The target is an ANTAR domain-containing protein from Actinomycetota, possibly just one domain of it, and the binder is a 116-residue nanobody. Every structure here is a model, and each effect on binding comes from a calculation rather than an experiment.

Target sequence: MANPGRLQRQALTAVERSIEALGRGDPVSARMAIATALDRDQTGIYVGMADAVDLAAGMLEREEPVSDEAWSHLADAVGPGPLQALVEAVRH

Starting nanobody: EVQLVESGGGQVETGGSLRLSCQASGSTLSDYTMAWFRQRPGKEREFVATILRYGGGTTYGSSVKGRFTISRDNAKSTVYLQMNSLKPEDTAVYYCYAQRGGEPSWGQGTQVTVSS

Structure prediction before any mutation:
């Protein structure tokens, strides 16, 4: 993954921040971060991730824990690699 | 494979409103995350709005938040973009986007022109 474009690097960092916010139970920060990633989206690649973040953040807003199903949707949306490893790290 | 056809584009004065429609065929719309993107003259394609599959929530690009509203009617297999308080910088080709399982589908686009 050498030298992605500046917008892509900013979007990936925002996705990481969103996942970390979900892991600490902070749905407001998670939604703000994924919106930042979407603002840099030129191809639709972050739309599926935003879908999964919305599900998890909604559970947190209702004062529920993020379900295993919601974490699994997010893991699938980000695909194999460092983001998926991060999802697995924060879900425990 | 889902097919997407946009309509409702046209010319409107600054401050005006337009409603875009995106008709889906070939699949059940409720299985998809739907979005609008746009491409302004001389610019790269950019995110406008998405309406999310799981929670039904919506997210907007920072340049349109508060002015545009995305909605869907699954019974009509249609997604809408209500665009209010239009500005010249909203002039673009608007594209409907659908995603399920990582496979994107794009419409052909509809032109919106906002005159001064």
């Amino acid at each position: 993954m050498a030298n992605p474009g500046r917008l892509q690097r900013q979007a990936l960092t925002a996705v990481e921040r969103s996942i970390e916010a979900l892991g600490r139970g902070d749905p407001v920060s998670a939604r703000m971060a994924i919106a930042t990633a979407l603002d840099r989206d030129q191809t639709g690649i972050y739309v599926g991730m935003a879908d999964a973040v919305d599900l998890a953040a909604g559970m947190l807003e209702r004062e529920e824990p993020v379900s295993d199903e919601a974490w699994s949707h997010l893991a699938d949306a980000v695909g194999p690699g460092p983001l998926q490893a991060l999802v697995e790290a924060v879900r425990h | 494979e889902v097919q997407l056809v946009e309509s409702g584009g046209g010319q409107v004065e600054t401050g005006g409103s337009l409603r875009l429609s995106c008709q889906a065929s070939g699949s059940t719309l409720s299985d998809y995350t739907m979005a609008w993107f746009r491409q302004r003259p001389g610019k790269e394609r950019e995110f406008v709005a998405t309406i999310l599959r799981y929670g039904g929530g919506t997210t907007y690009g920072s340049s349109v938040k508060g002015r545009f509203t995305i909605s869907r009617d699954n019974a009509k297999s249609t997604v809408y973009l209500q665009m209010n308080s239009l500005k010249p910088e909203d002039t673009a080709v608007y594209y409907c986007y659908a995603q399920r399982g990582g496979e994107p589908s794009w419409g052909q686009g509809t032109q919106v022109t906002v005159s001064s």

Residues are numbered sequentially along each chain, not by an antibody scheme. The nanobody lies across target helices and a loop running through Asp41 to Gly44. In its CDR2, Leu52, Arg53 and Tyr54 gather around target Asp51, joined by Thr33 of CDR1, while Thr59 rests against target Ala35 and Leu38. Tyr97 of CDR3 covers target Gly44 and Val47. Framework residues Phe37, Glu44, Phe47 and Trp106 meet the target loop, and Ser62 hydrogen-bonds to target Asp39.

Each design adds mutations to the template, meaning the best nanobody so far, and is compared with it.

## Design 1: Y54F

Problem: The binder's Tyr54 lies against target Asp51, Leu55 and His73, hydrogen-bonding to His73 and, through the backbone, to Asp51. Could Y54F weaken the interaction?

Solution: Unlikely; predicted binding stays similar, and the template stands. Phe54 keeps only the contact with Leu55, which suggests that the ring matters more than the hydroxyl.

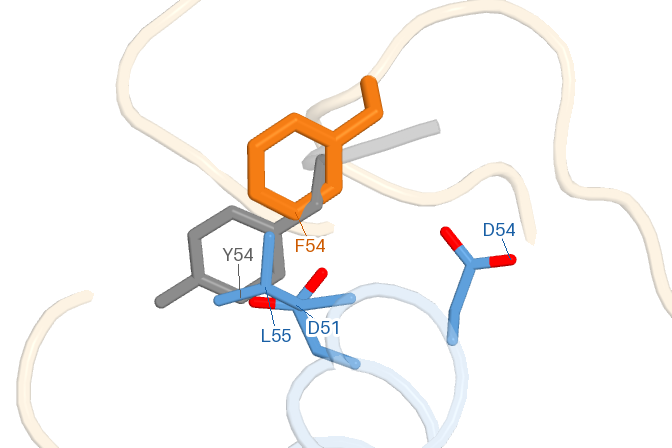
Y54F near target Asp51, Asp54 and Leu55, with the old binder laid onto the new pose; in close-ups the old side chain is gray, the new one orange and target residues blue. Each close-up shows one of several predicted models, with close polar atoms joined by dashes; the text follows the consensus of the predictions, so the two can differ.

## Design 2: L52P and Y97R

Problem: The binder's Leu52 touches target Ala50, Asp51 and Asp54. Its Tyr97 covers target Gly44 and Val47 and hydrogen-bonds to the Gly44 backbone. Briefly, what do L52P and Y97R do to binding?

Solution: They are predicted to impair it severely and are dropped. No reliable pose emerges. Proline may distort CDR2, or arginine may bring charge to a nonpolar patch.

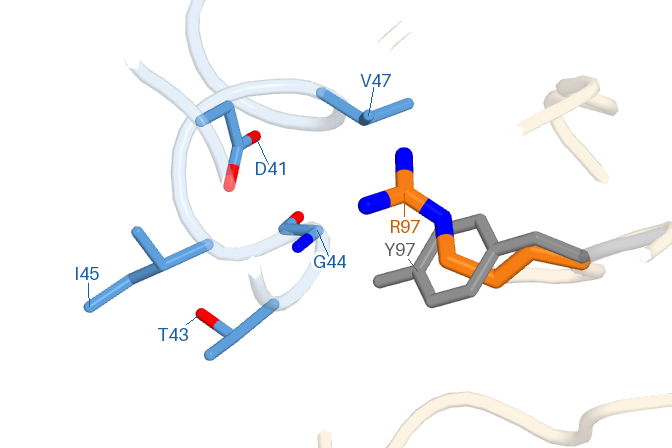
Y97R laid onto the earlier design's pose, near target Asp41, Gly44 and Val47.

## Design 3: T50E

Problem: Thr50, in the binder's CDR2, just grazes target Leu38 and Val47. Would T50E be a gain or a loss?

Solution: A large predicted loss, so threonine stays. The model cannot place this binder with confidence. A longer, charged side chain probably fits poorly beside hydrophobic residues, where it would have to shed water.

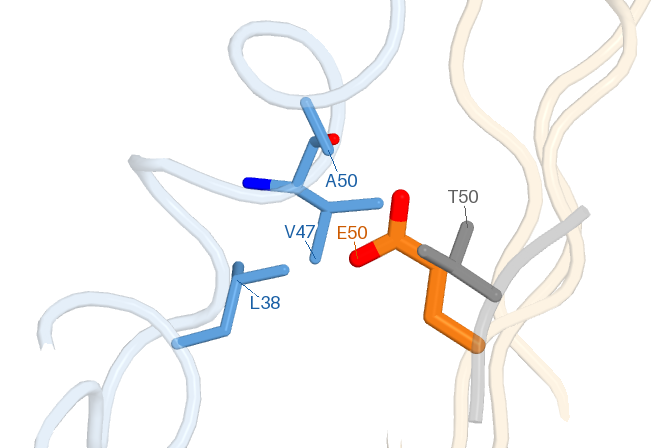
T50E near target Leu38, Val47 and Ala50.

## Design 4: G56F and Q99T

Problem: The binder's Gly56 (CDR2) brushes target Asp54, and its Gln99 (CDR3) brushes target Gly44, Val47 and Gly48. What is the expected outcome of G56F with Q99T?

Solution: Probably unchanged binding, and the template stays. Phe56 finds no lasting partner, and Thr99 only skims Val47 and Gly48. Both seem peripheral to the interface.

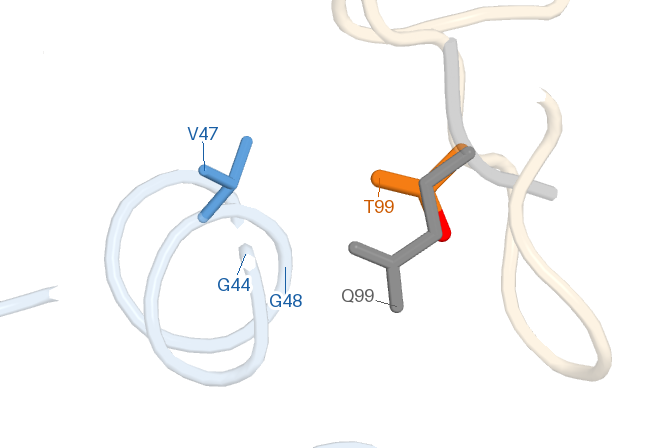
Q99T near target Gly44, Val47 and Gly48.

## Design 5: L52I and Y54E

Problem: The binder's Leu52 and Tyr54 flank target Asp51, with the leucine also reaching Ala50 and Asp54, and the tyrosine Leu55 and His73. How do L52I and Y54E change binding?

Solution: They sharply erode predicted binding and are discarded. The pose becomes uncertain. Glutamate replaces a ring with negative charge near target aspartates, but isoleucine's different shape could also be responsible.

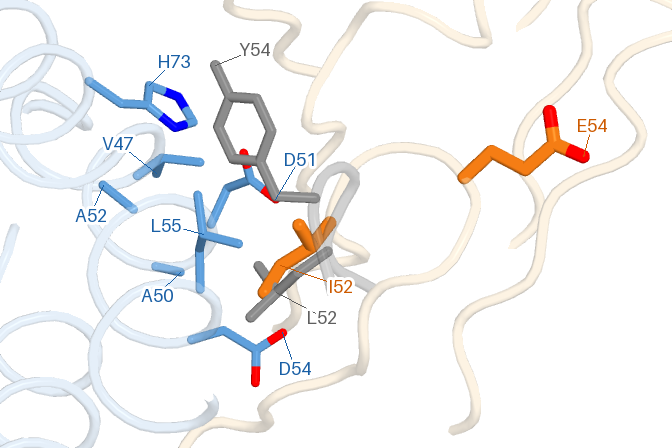
L52I and Y54E near target Asp51, Asp54, Leu55 and His73.

## Design 6: T33N and Q99L

Problem: The binder's Thr33 touches target Val47 and Asp51 and hydrogen-bonds to the latter, while its Gln99 lightly meets target Gly44, Val47 and Gly48. How would binding shift with T33N and Q99L?

Solution: It is predicted to weaken greatly, so neither is kept. No dependable pose results. Asparagine may lack threonine's compact pairing of methyl and hydroxyl, though the leucine cannot be ruled out.

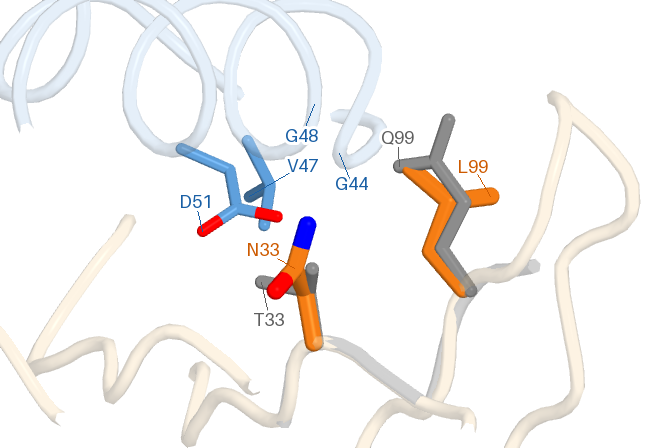
T33N and Q99L laid onto the earlier design's pose, near target Val47, Gly48 and Asp51.

## Design 7: L52H

Problem: The binder's Leu52 sits against target Ala50, Asp51 and Asp54. Could L52H weaken the interaction?

Solution: Yes, the prediction is weaker, and the template holds. His52 keeps those neighbors and adds a hydrogen bond to Asp54. However, binder Phe37 and Phe47 lose target Asp41, and binder Trp106 loses target Thr43. Accommodating the ring may tilt the framework away from the target loop.

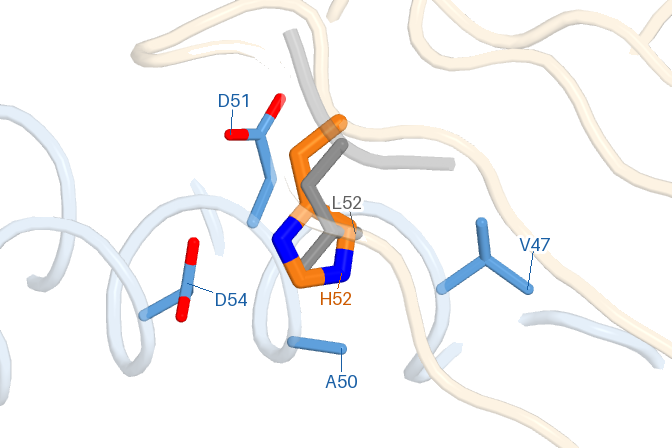
L52H near target Ala50, Asp51 and Asp54.

## Design 8: Y97M and Q99W

Problem: In the binder's CDR3, Tyr97 covers target Gly44 and Val47 and bonds to the Gly44 backbone, while Gln99 grazes both and Gly48. In brief, how do Y97M and Q99W affect binding?

Solution: No real effect is predicted, so neither carries forward. Met97 touches only Val47, while Trp99 settles against target Gly48 and Asp51. Contact gained at one position may offset contact lost at the other.

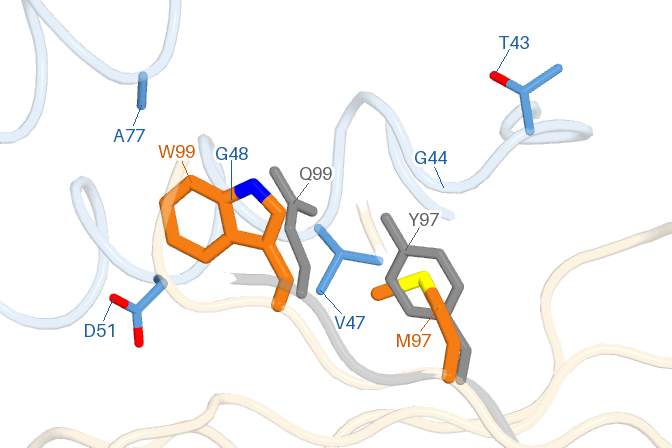
Y97M and Q99W near target Gly44, Val47, Gly48 and Asp51.

## Design 9: G55A and Y97F

Problem: The binder's Gly55 (CDR2) skims target Asp54, and its Tyr97 rests on target Gly44 and Val47, hydrogen-bonded to the Gly44 backbone. Would G55A with Y97F be a gain or a loss?

Solution: A predicted gain, and both mutations enter the template. Ala55 still only skims Asp54, while Phe97 keeps Gly44 and Val47 without the hydrogen bond. Alanine may steady CDR2, or a plain ring may better suit the nonpolar patch; their effects cannot be separated.

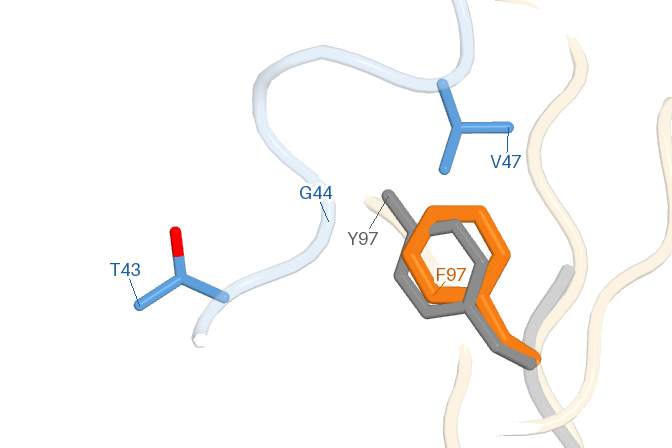
Y97F near target Thr43, Gly44 and Val47.

## Design 10: G57L

Problem: Gly57, in the binder's CDR2, makes a backbone hydrogen bond to target Asp54. What outcome is expected from G57L?

Solution: Probably much diminished binding, so glycine stays. Leu57 reaches target Arg31, and binder Arg53 gains packing against target Asp51, but the bond from position 57 to Asp54 disappears. Glycine may permit the close approach or backbone shape that this bond needs.

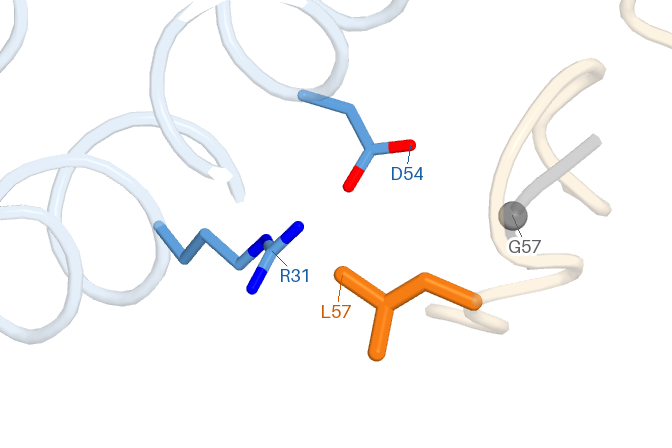
G57L near target Arg31 and Asp54.

## Design 11: T59D

Problem: The binder's Thr59 nestles against target Ala35 and Leu38. How does T59D change binding?

Solution: It heavily erodes predicted binding and is dropped. Asp59 retains only Ala35, and binder Phe37, Phe47 and Trp106 lose their contacts with target Asp41 and Thr43. A carboxylate probably suits this hydrophobic spot poorly enough to unsettle the neighboring framework.

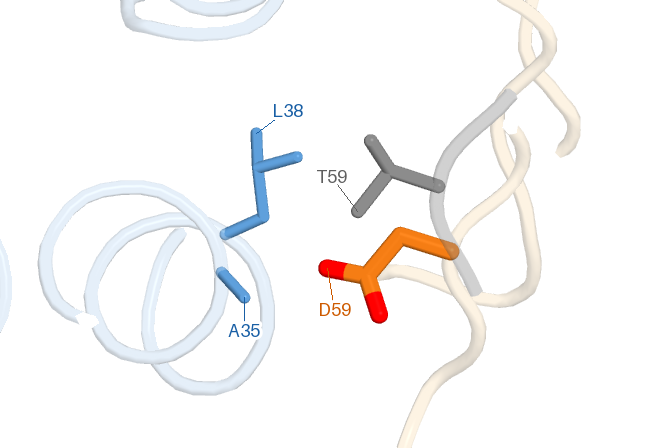
T59D near target Ala35 and Leu38.

## Design 12: T33K and T59S

Problem: The binder's Thr33 touches target Val47 and hydrogen-bonds to Asp51, while its Thr59 meets target Ala35 and Leu38. How would binding shift if the binder took on T33K and T59S?

Solution: It would likely weaken a great deal, so both threonines stay. Lys33 lies along Val47, Gly48 and Asp51 without the hydrogen bond, and Ser59, lacking a methyl, hardly reaches its neighbors. Either loss could outweigh a new backbone bond from binder Ala55 to target Asp54.

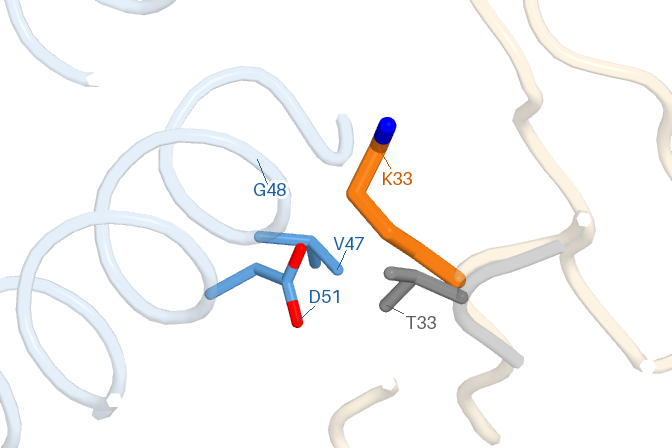
T33K near target Val47, Gly48 and Asp51.

## Design 13: G56P

Problem: The binder's Gly56 makes only glancing contact with target Asp54. Could G56P weaken the interaction?

Solution: Yes, the predicted weakening is large, and the template is unchanged. Pro56 has no steady partner, but neither does Phe56 in design 4, so contacts do not explain this. Proline's restricted backbone may distort the CDR2 turn.

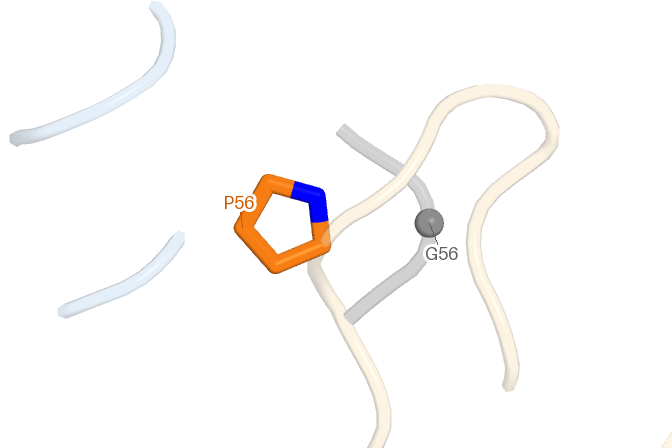
G56P with the old binder laid onto the new pose and no target residue close enough to draw.

## Design 14: Y54S and F97N

Problem: The binder's Tyr54 engages target Asp51, Leu55 and His73, and its Phe97 covers target Gly44 and Val47. Briefly, what do Y54S and F97N mean for binding?

Solution: They badly impair it in the model and are set aside. No trustworthy pose is found. Each swaps a ring for a small polar group, probably giving up hydrophobic contact, though their shares of the loss are unknown.

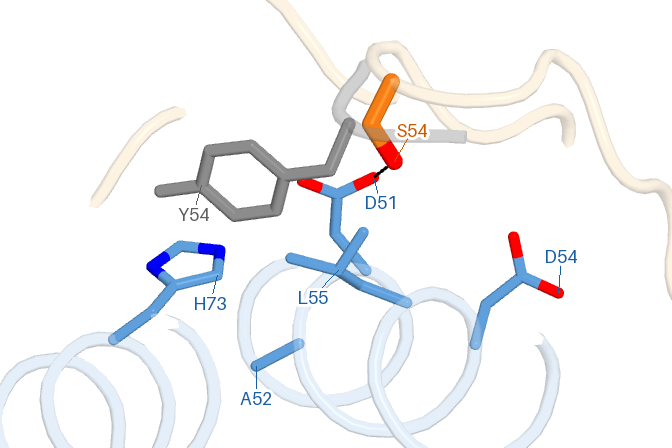
Y54S near target Asp51, Leu55 and His73.

## Design 15: L52I

Problem: The binder's Leu52 still contacts target Ala50, Asp51 and Asp54. Would L52I alone be a gain or a loss?

Solution: A large predicted loss, so it is not adopted. Ile52 touches the same residues, leaving the contacts no help as an explanation. Branching next to the backbone may crowd the site or strain CDR2. This mutation could therefore account for design 5 even without the glutamate.

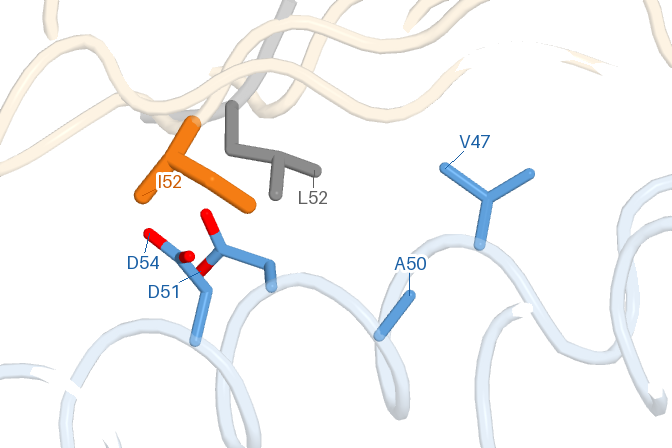
L52I near target Ala50, Asp51 and Asp54.

## Design 16: Y54D

Problem: The binder's Tyr54 leans on target Leu55 and hydrogen-bonds with target Asp51 and His73. What is the expected outcome of Y54D?

Solution: Probably far poorer binding, so tyrosine stays. The binder's placement becomes unreliable. Unlike phenylalanine, aspartate offers Leu55 no ring, and its charge is likely repelled by Asp51.

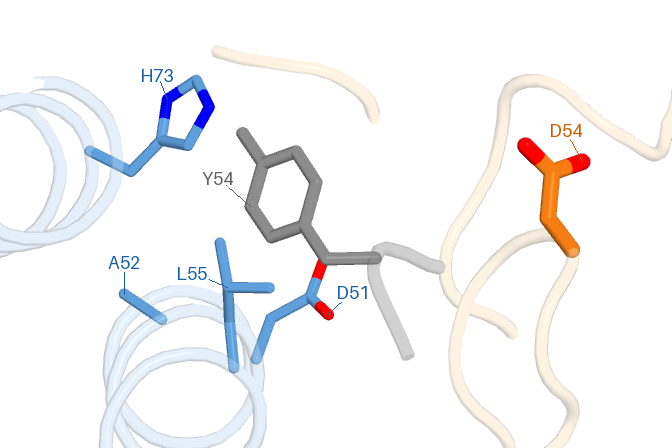
Y54D laid onto the earlier design's pose, near target Asp51, Leu55 and His73.

## Design 17: L52S

Problem: The binder's Leu52 presses against target Ala50, Asp51 and Asp54. How does L52S change binding?

Solution: It boosts predicted binding and joins the template. Ser52 gives up Ala50, stays against Asp54 and hydrogen-bonds to both aspartates. A small hydroxyl probably suits this acidic spot better than a hydrocarbon. Size seems to matter too, since the bulkier histidine also bonds to Asp54 yet fares worse than leucine.

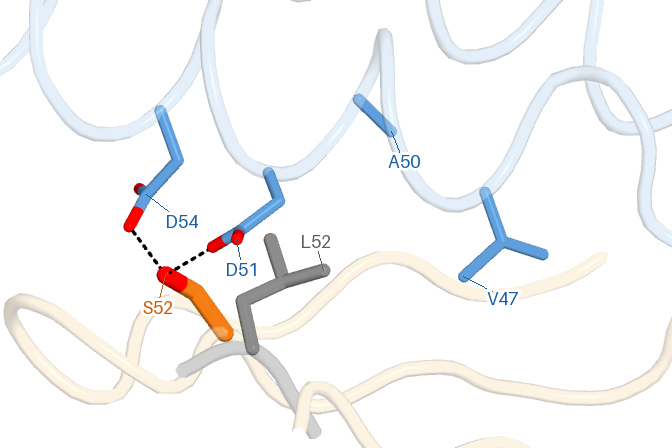
L52S near target Ala50, Asp51 and Asp54.

## Design 18: R53M and Y54N

Problem: The binder's Arg53 forms a salt bridge and a backbone hydrogen bond with target Asp51. Its Tyr54 touches target Asp51 and Leu55 and hydrogen-bonds to His73. How would binding shift with R53M and Y54N?

Solution: It would likely weaken sharply, and the template stands. Met53 only brushes Asp51, Asn54 has no steady partner, and binder Gly57 loses its bond to target Asp54. Losing the positive charge, the ring or both could be the cause.

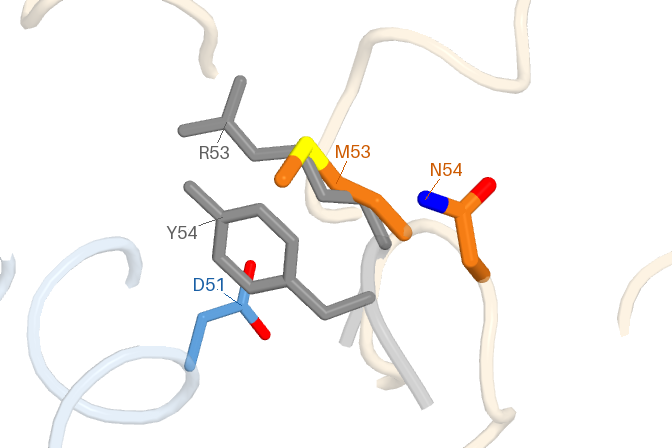
R53M and Y54N near target Asp51, with the old binder laid onto the new pose.

## What this target wants

The best nanobody is design 17, carrying L52S, G55A and Y97F. Its predicted binding is far better than at the start, and its interface is modelled with confidence.

Final nanobody: EVQLVESGGGQVETGGSLRLSCQASGSTLSDYTMAWFRQRPGKEREFVATISRYAGGTTYGSSVKGRFTISRDNAKSTVYLQMNSLKPEDTAVYYCFAQRGGEPSWGQGTQVTVSS

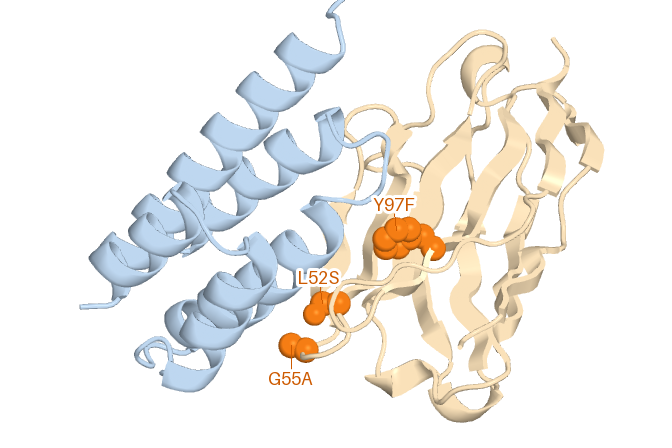
The final complex, with the target pale blue, the binder pale orange and side chains that differ from the start as orange spheres.

Around target Asp51 and Asp54, the predictions favor compact hydrogen-bond donors and positive charge: binder Ser52, Thr33 and Arg53, with Gly57 bonding through the backbone. The case for Thr33 and Arg53 rests on their contacts and on paired mutations. Binder position 54 appears to need an aromatic ring against target Leu55.

On the nonpolar side, the predictions favor a hydrophobic residue such as Phe97, adopted together with Ala55, over target Gly44 and Val47, and Thr59 against target Ala35 and Leu38. The framework's hold on the target loop, through Phe37, Phe47 and Trp106, looks worth preserving but is never mutated directly. Binder position 99 seems more permissive.

The predictions disfavor acidic side chains at binder positions 50, 54 and 59, isoleucine or histidine at 52, proline at 56 and leucine at 57.